The site on the archaeal sulfurtransferase TusA posed a mixed chemical problem. Its helices and an adjoining loop placed aromatic and aliphatic side chains beside lysine and arginine, so a binder had to cover nonpolar surface without stranding charges. All structures, and all judgments about binding, came from computation rather than experiment.

Target sequence: MEKLDVRGKVCPLPLFYAKRKISEMEPGEELEVITDDQTAKETIPKWSKIHDQEVVSIEDEDDFIRIRIRKRK

Starting nanobody: QVQLVESGGGSVQAGGSLRLSCAASGVTSIIDVMGWFRQAPGKQREFVAAIIIEDGDTYYADSVKGRFTITRDNAKNTMYLQMDSLKPEDTAVYYCNALLEIRPGEFRLYWGQGTQVTVSS

Here is the predicted structure of the unmutated complex.
């Protein structure tokens, strides 16, 4: 499981970093993104689906959002 | 030394238009992302618009979607924000920023000094 902590960063930076990290991963690997940006909760899953990645989960915690994405290609 | 300079701010009546420019100088590496943020008095700085340079994808805050357009002049390292149908709530200091990869895997975010936009009702 790859991990990316982008708390403190605002749109579009969490998405940019997630895109770049996914591009470095192998198919089947998972990325966990930690963000406190509510915009990223929408943009990261949207980007992932459009680019044929799997959105495994989106979990709201008290202080942050955890998004898990599996690289398909 | 990387510098970002905003221009094009000013005063306009509601319903009017302004075009902001952000010129980047001293850039020796590729700019990955450029964006606009704004800050009204007594408020936190908020996201307005951004463009990812490699693919040209654009992103907008809901409050400006349909009214503002971000574009880039590839030849000049310059980004623009066309602001149409301006409202008094758009009054703020507008800042541009740029994310650069200064070394492989190492990124740095640069900010301009800001330009004032005032929209009168």
């Amino acid at each position: 499981m790859e991990k990316l902590d982008v708390r403190g960063k605002v749109c579009p930076l969490p998405l940019f970093y997630a895109k770049r990290k996914i591009s470095e991963m192998e198919p089947g690997e998972e990325l966990e993104v930690i963000t406190d940006d509510q915009t990223a909760k929408e943009t990261i899953p949207k980007w992932s689906k459009i680019h044929d990645q799997e959105v495994v989960s989106i979990e709201d915690e008290d202080d942050f959002i955890r998004i898990r994405i599996r690289k398909r290609k | 030394q990387v510098q970002l300079v905003e221009s094009g701010g000013g005063s306009v009546q509601a319903g009017g238009s302004l075009r902001l420019s952000c010129a980047a100088s001293g850039v020796t590496s590729i700019i990955d992302v450029m964006g606009w943020f704004r800050q009204a008095p007594g408020k936190q700085r908020e996201f307005v618009a951004a463009i990812i340079i490699e693919d040209g994808d654009t992103y907008y805050a809901d409050s400006v979607k349909g009214r503002f357009t971000i574009t880039r002049d590839n030849a000049k390292n310059t980004m623009y924000l066309q602001m149409d149908s301006l409202k008094p709530e758009d009054t703020a200091v507008y800042y541009c920023n740029a994310l650069l990869e200064i070394r492989p895997g190492e990124f740095r975010l640069y900010w301009g000094q800001g330009t004032q936009v005032t929209v009168s009702s």

Numbering ran sequentially along each chain, without an antibody scheme. A script changed nanobody residues, and each variant was compared with the reference, the best design up to that step. Contact partners named below belong to TusA unless stated otherwise.

Step 1 made Tyr59Lys in CDR2 of the starting design, which had no reliable placement on TusA and thus no assignable contacts. The variant underperformed in silico. It also lacked a dependable pose, leaving no structural explanation.

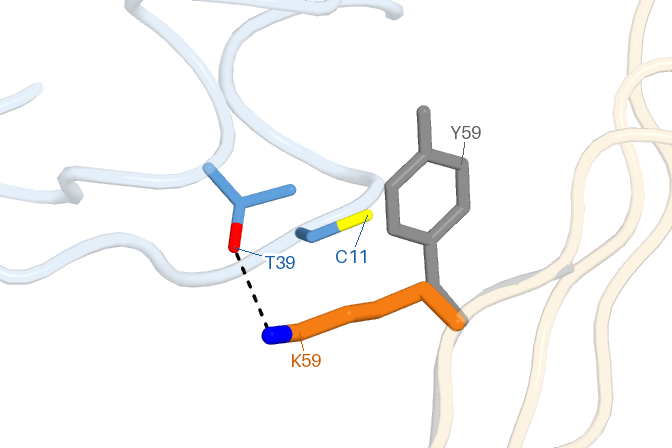
Tyr59Lys near target Cys11 and Thr39, with the old binder laid onto the new pose (old side chain gray, new orange, target blue). Dashes in these pictures mark polar contacts in a single prediction; a bond that most other predictions lack is treated as absent in the text.

Step 2 introduced Ile52Phe, also in CDR2, where the isoleucine's contacts were equally undefined. This design outperformed the start in silico and became the reference. A credible pose emerged, with Phe52 against Pro12, Leu15, Phe16 and Lys19. The broad ring probably anchored the loop on this largely nonpolar patch.

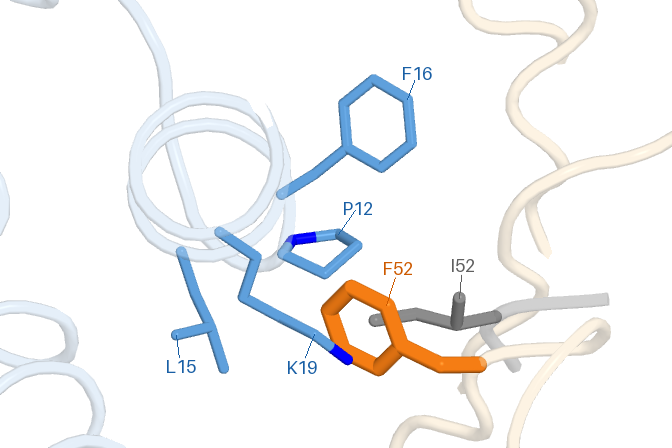
Ile52Phe with target Pro12, Leu15, Phe16 and Lys19.

In step 3, Asp57Glu lengthened a CDR2 acid that formed a salt bridge with Lys19 and a hydrogen bond with His51. Computed performance was about level, and the reference stood. Glu57 kept the hydrogen bond but not the salt bridge, suggesting that this pairing was not decisive here.

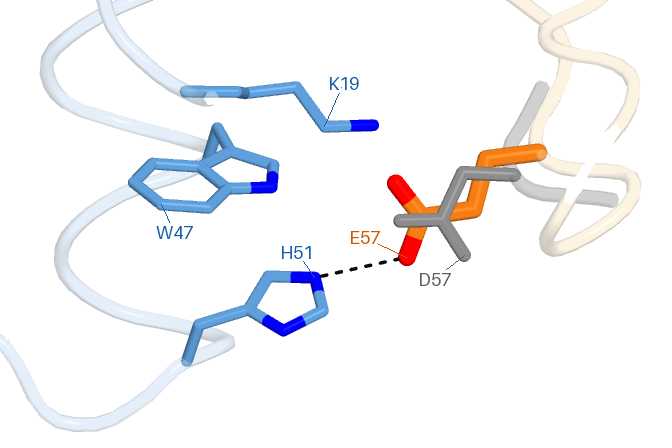
Asp57Glu with target Lys19, Trp47 and His51.

Step 4 combined Asp32Gly/Phe52Asp/Asn97Asp/Phe107Tyr. Asp32 in CDR1 had rested on Phe16, and Phe52 on its nonpolar patch. In CDR3, Asn97 had grazed Pro12, while Phe107 lay against Phe16, Tyr17 and Arg20. The variant underperformed in silico by a wide margin and could not be placed reliably. Putting a charge where Phe52 had been was a plausible cause, though not an isolated one.

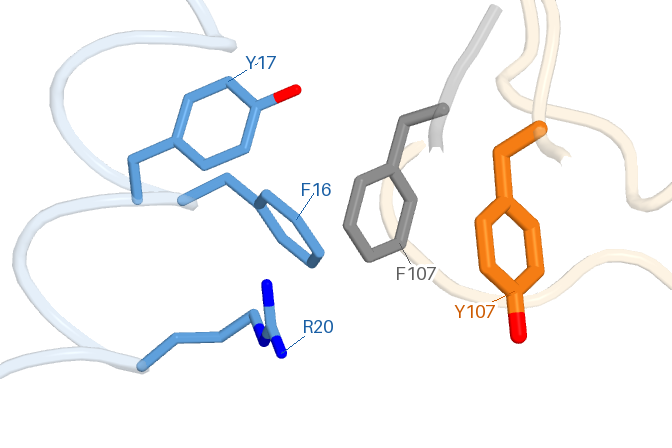
Phe107Tyr with target Phe16, Tyr17 and Arg20, the variant laid onto the earlier pose.

Step 5, Asp32Ser/Phe52Thr/Asp57Ser/Tyr59Ala, altered residues that together touched Pro12, Leu15, Phe16, Lys19, Trp47 and His51, with Tyr59 covering Leu15 and Trp47. It heavily underperformed the reference in silico. No trustworthy pose remained, probably because the smaller side chains gave up aromatic packing and charge pairing at once.

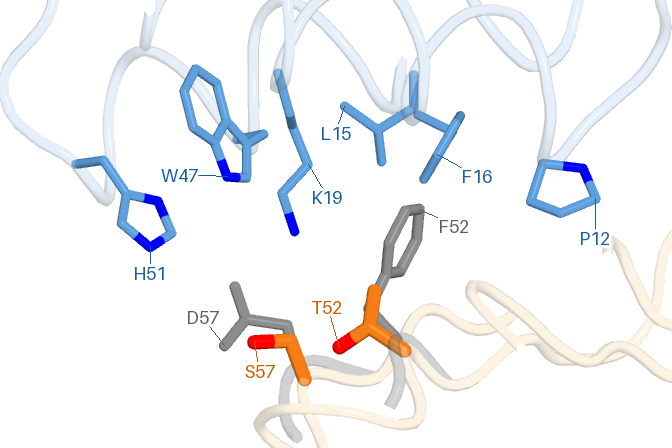
Phe52Thr/Asp57Ser with target Pro12, Leu15, Phe16, Lys19, Trp47 and His51, the variant laid onto the earlier pose.

Step 6 applied Asp32Gln/Ala50Val/Asp57Glu/Gly105Glu. Asp32 had contacted Phe16, Ala50 in CDR2 had brushed Pro12, and Asp57 had engaged Lys19 and His51; Gly105 in CDR3 had no stable partner. The combination outperformed the reference in silico, and all four changes were carried forward. The first three positions kept their partners, and Glu105 formed a salt bridge with Arg20. In the nanobody framework, Phe47 gained packing on Thr43 and Asp62 paired with Lys46. Better charge complementarity may have helped, but no single change could be credited.

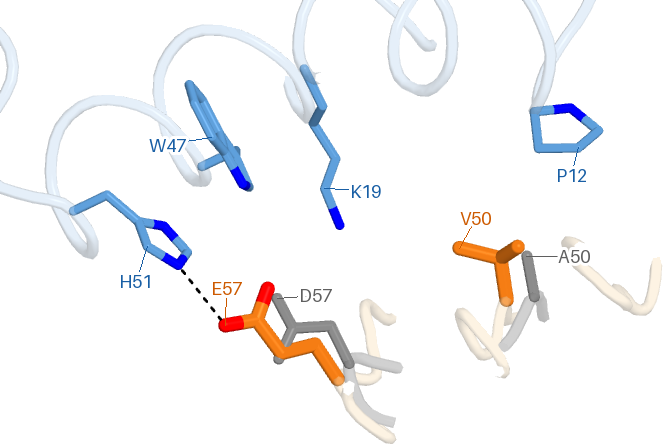
Asp57Glu/Ala50Val with target Pro12, Lys19, Trp47 and His51.

In step 7, Val50Ala/Asn97Ser/Leu99Glu/Phe107Tyr replaced light contacts with Cys11 and Pro12, the packing of CDR3's Leu99 on Leu13 and Phe16, and that of Phe107 on Phe16, Tyr17 and Arg20. The result underperformed in silico, with no dependable pose. A carboxylate at position 99 may have been poorly suited to its hydrophobic neighbors.

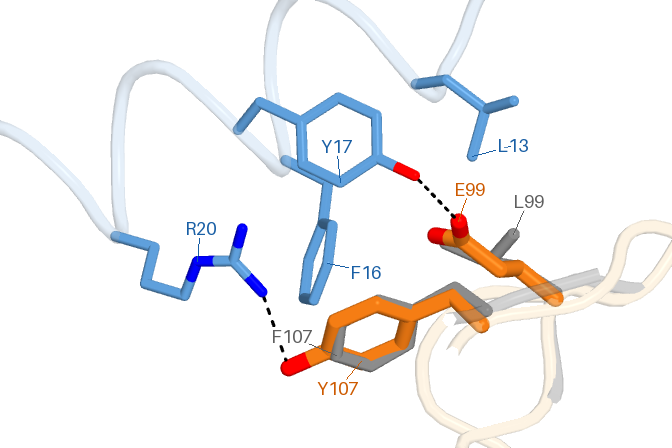
Phe107Tyr/Leu99Glu with target Leu13, Phe16, Tyr17 and Arg20.

Step 8 tested Ser29Gly at a CDR1 position with no persistent target contact. It matched the reference in silico and was not retained. Glycine likewise made no steady contact, consistent with a position outside the interface.

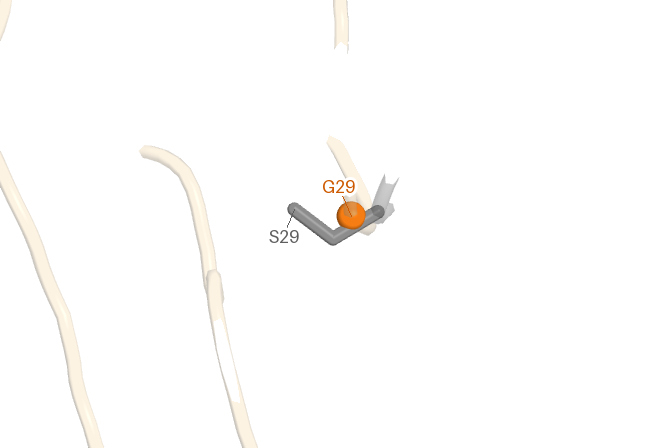
Ser29Gly, with no target residue close enough to draw.

Step 9 comprised Val33Trp/Phe52Ile/Glu57Leu/Phe107Glu. Val33 in CDR1 had sat on Pro12 and Phe16, Phe52 on Leu15, Phe16 and Lys19, Glu57 against Lys19 and His51, and Phe107 on Phe16, Tyr17 and Arg20. This set underperformed in silico, and the pose shifted. Trp33 additionally reached Leu15, Ile52 only skimmed Leu15 and Trp47, Leu57 met Ile50, and Glu107 kept Phe16 while pairing with Arg20. The nanobody's Glu54 replaced its Asp55 as the partner of Lys19. The new contacts apparently did not repay the loss of the two phenyl rings and the acid at position 57.

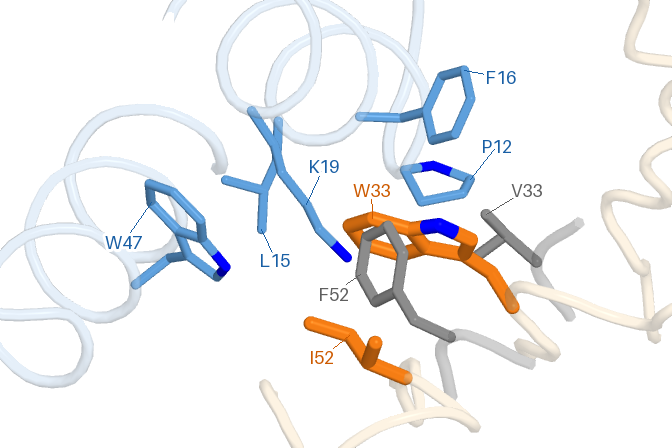
Val33Trp/Phe52Ile with target Pro12, Leu15, Phe16, Lys19 and Trp47.

Step 10 brought Gln32Ile/Glu57Arg/Asn97Ser/Leu99Tyr to positions facing, respectively, Phe16, Lys19 and His51, Cys11 and Pro12, and Leu13 and Phe16. In silico it underperformed greatly, and its placement became uncertain. Arg57 could have repelled Lys19 and Tyr99 could have crowded the interface, but the effects were not separable.

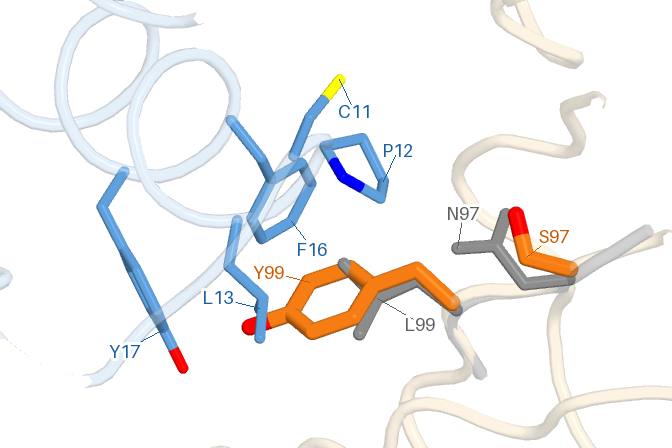
Leu99Tyr/Asn97Ser with target Cys11, Pro12, Leu13, Phe16 and Tyr17, the variant laid onto the earlier pose.

Step 11, Ile30Thr, concerned another CDR1 residue without a steady partner. The computed outcome was essentially unchanged, as was the reference. Thr30 also stayed clear of TusA, so its added polarity presumably mattered little.

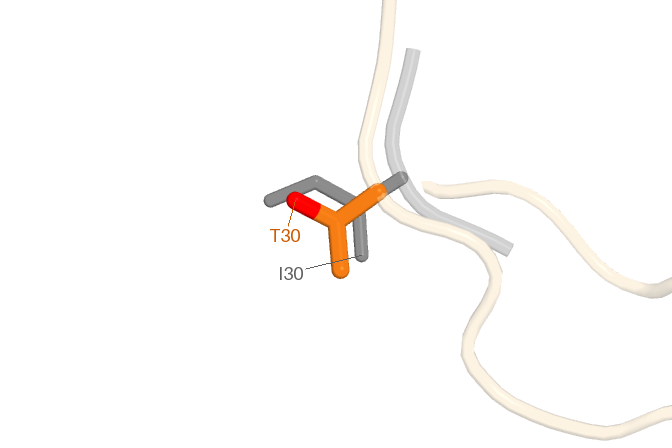
Ile30Thr, with no target residue within drawing range.

In step 12, Tyr59Trp enlarged the ring lying on Leu15 and Trp47. The variant performed on a par with the reference in silico and was set aside. Trp59 packed on Lys46, Trp47 and Ile50, and the nanobody's Glu57 gained a hydrogen bond to target Trp47, while its Phe47 left Thr43. Either aromatic seemed able to serve here.

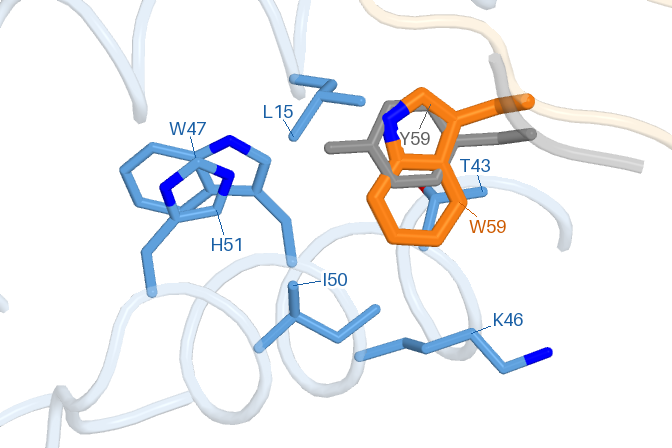
Tyr59Trp with target Leu15, Thr43, Lys46, Trp47, Ile50 and His51.

Step 13 made Leu99Ala, shortening the side chain that contacted Leu13 and Phe16. It outperformed the reference in silico by a large margin and replaced it. Ala99 touched only Leu13, but the interface adjusted elsewhere. The nanobody's framework Phe37 reached Pro12, Glu57 hydrogen-bonded to Trp47, Tyr59 traded Leu15 for Thr43, and Asp62 no longer sat near the like-charged Glu42. Leucine had probably been too bulky, and its removal may have let the whole surface seat better.

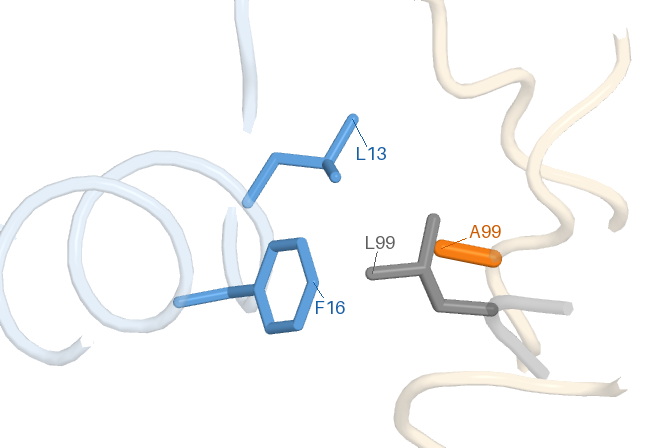
Leu99Ala with target Leu13 and Phe16.

Step 14 examined Val33Met, where valine packed on Pro12 and Phe16. The design underperformed sharply in silico. Met33 kept both partners, Tyr59 regained Leu15, and Phe107 gained a backbone hydrogen bond with Tyr17. However, Asn97 lost its hydrogen bond to the Cys11 backbone, and Ala99 lost Leu13. The longer side chain may have disturbed the close fit of CDR3.

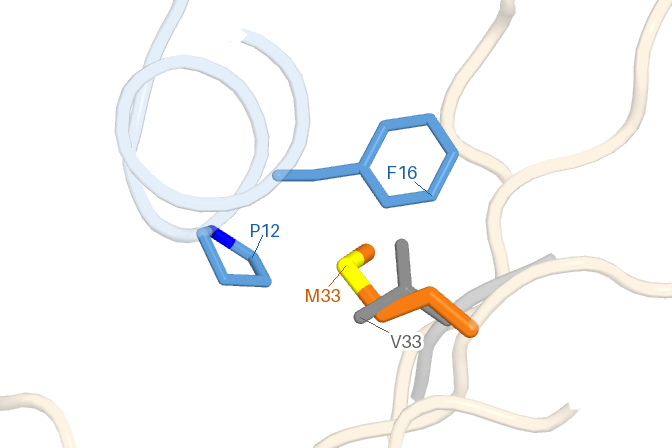
Val33Met with target Pro12 and Phe16.

In step 15, Phe107Tyr added a hydroxyl to the ring on Phe16, Tyr17 and Arg20. Performance in silico was comparable, so phenylalanine stayed. Tyr107 kept the aromatic partners and hydrogen-bonded to Arg20 instead of packing on it. This apparently even exchange suggested that the same change had not driven the losses in steps 4 and 7.

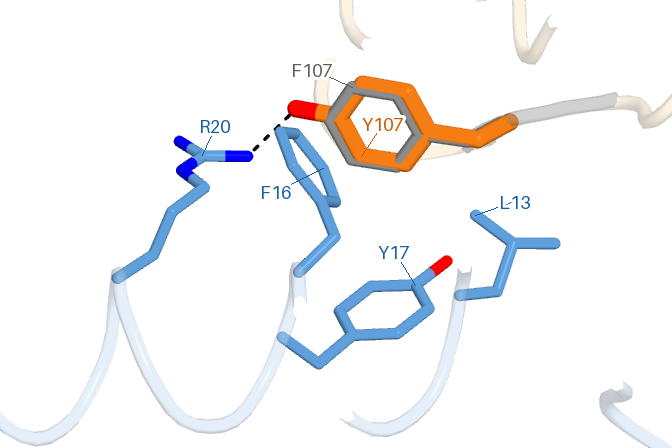
Phe107Tyr with target Leu13, Phe16, Tyr17 and Arg20.

Step 16 revisited Tyr59Lys, now with the tyrosine packed on Thr43, Trp47 and Ile50. It underperformed in silico, this time severely. Lys59 made only glancing contact with Trp47 and Ile50, and the nanobody's Asp62 again approached Glu42. A flexible cation evidently could not supply the flat surface that tyrosine or tryptophan offered.

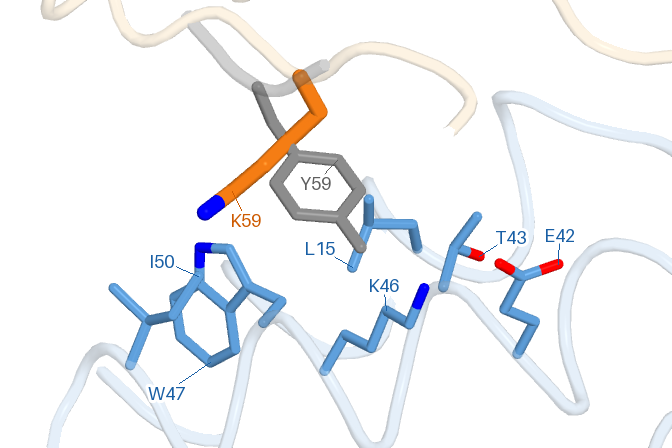
Tyr59Lys with target Leu15, Glu42, Thr43, Lys46, Trp47 and Ile50.

Step 17 joined Tyr59Asn/Asn97Arg/Ala99Val/Phe107Trp. Tyr59 and Phe107 had covered their respective patches, Asn97 had bonded to the Cys11 backbone, and Ala99 had touched Leu13. The variant underperformed substantially in silico and had no reliable pose. Losing the ring at 59 while enlarging three CDR3 residues offered a likely, though unresolved, explanation.

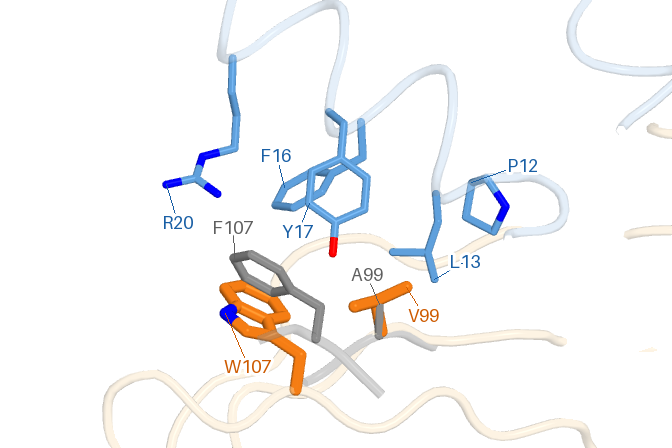
Phe107Trp/Ala99Val with target Pro12, Leu13, Phe16, Tyr17 and Arg20, the variant laid onto the earlier pose.

Step 18, Asp55Glu/Tyr59Ser/Ala99Tyr/Phe107Met, altered the CDR2 aspartate paired with Lys19, the same two aromatics, and the alanine on Leu13. It too underperformed by far in silico, with no credible placement. Lost aromatic packing and renewed bulk at 99 may both have contributed.

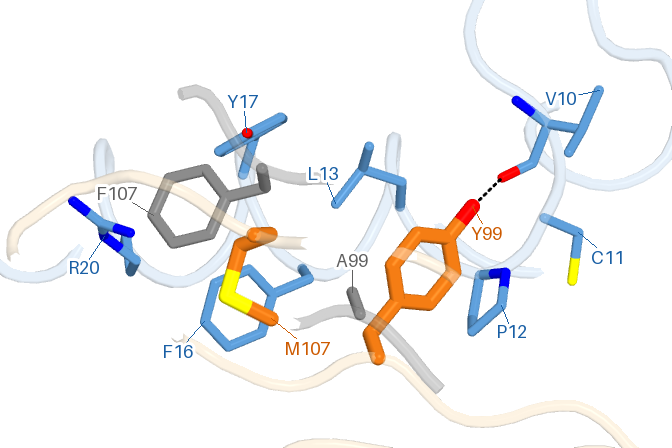
Phe107Met/Ala99Tyr with target Val10, Cys11, Pro12, Leu13, Phe16, Tyr17 and Arg20.

The best design overall came from step 13 and carried Asp32Gln/Ala50Val/Ile52Phe/Asp57Glu/Leu99Ala/Gly105Glu. It far outperformed the start in silico, and its interface was predicted with confidence.

Final sequence: QVQLVESGGGSVQAGGSLRLSCAASGVTSIIQVMGWFRQAPGKQREFVAVIFIEDGETYYADSVKGRFTITRDNAKNTMYLQMDSLKPEDTAVYYCNAALEIRPEEFRLYWGQGTQVTVSS

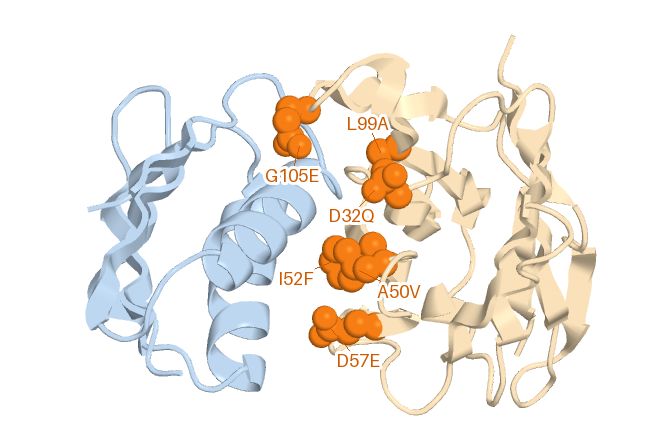
The final complex, with TusA pale blue, the nanobody pale orange, and side chains differing from the start as orange spheres.

The predictions favored three aromatic anchors on the nanobody: Phe52 on Leu15, Phe16 and Lys19; tyrosine or tryptophan at 59 against Trp47 and Ile50; and phenylalanine or tyrosine at 107 against Phe16 and Tyr17. Between them, compact side chains were preferred, namely Val33 on Pro12 and Phe16 and Ala99 on Leu13, with Asn97 bonded to the Cys11 backbone. The nanobody's Phe37, Phe47, Val50 and Leu109 completed the cover around Cys11 and Pro12. Acids matched the target's basic residues in the model, with Asp55 and Glu57 at Lys19, Glu105 at Arg20 and Asp62 at Lys46, although their individual value was not established.

The predictions disfavored added bulk at 33 or 99 and lysine at 59. On weaker evidence from combined changes, they also argued against small or charged replacements for the anchors and a positive charge at 57. Positions 29 and 30 tolerated the changes tried but offered no predicted gain.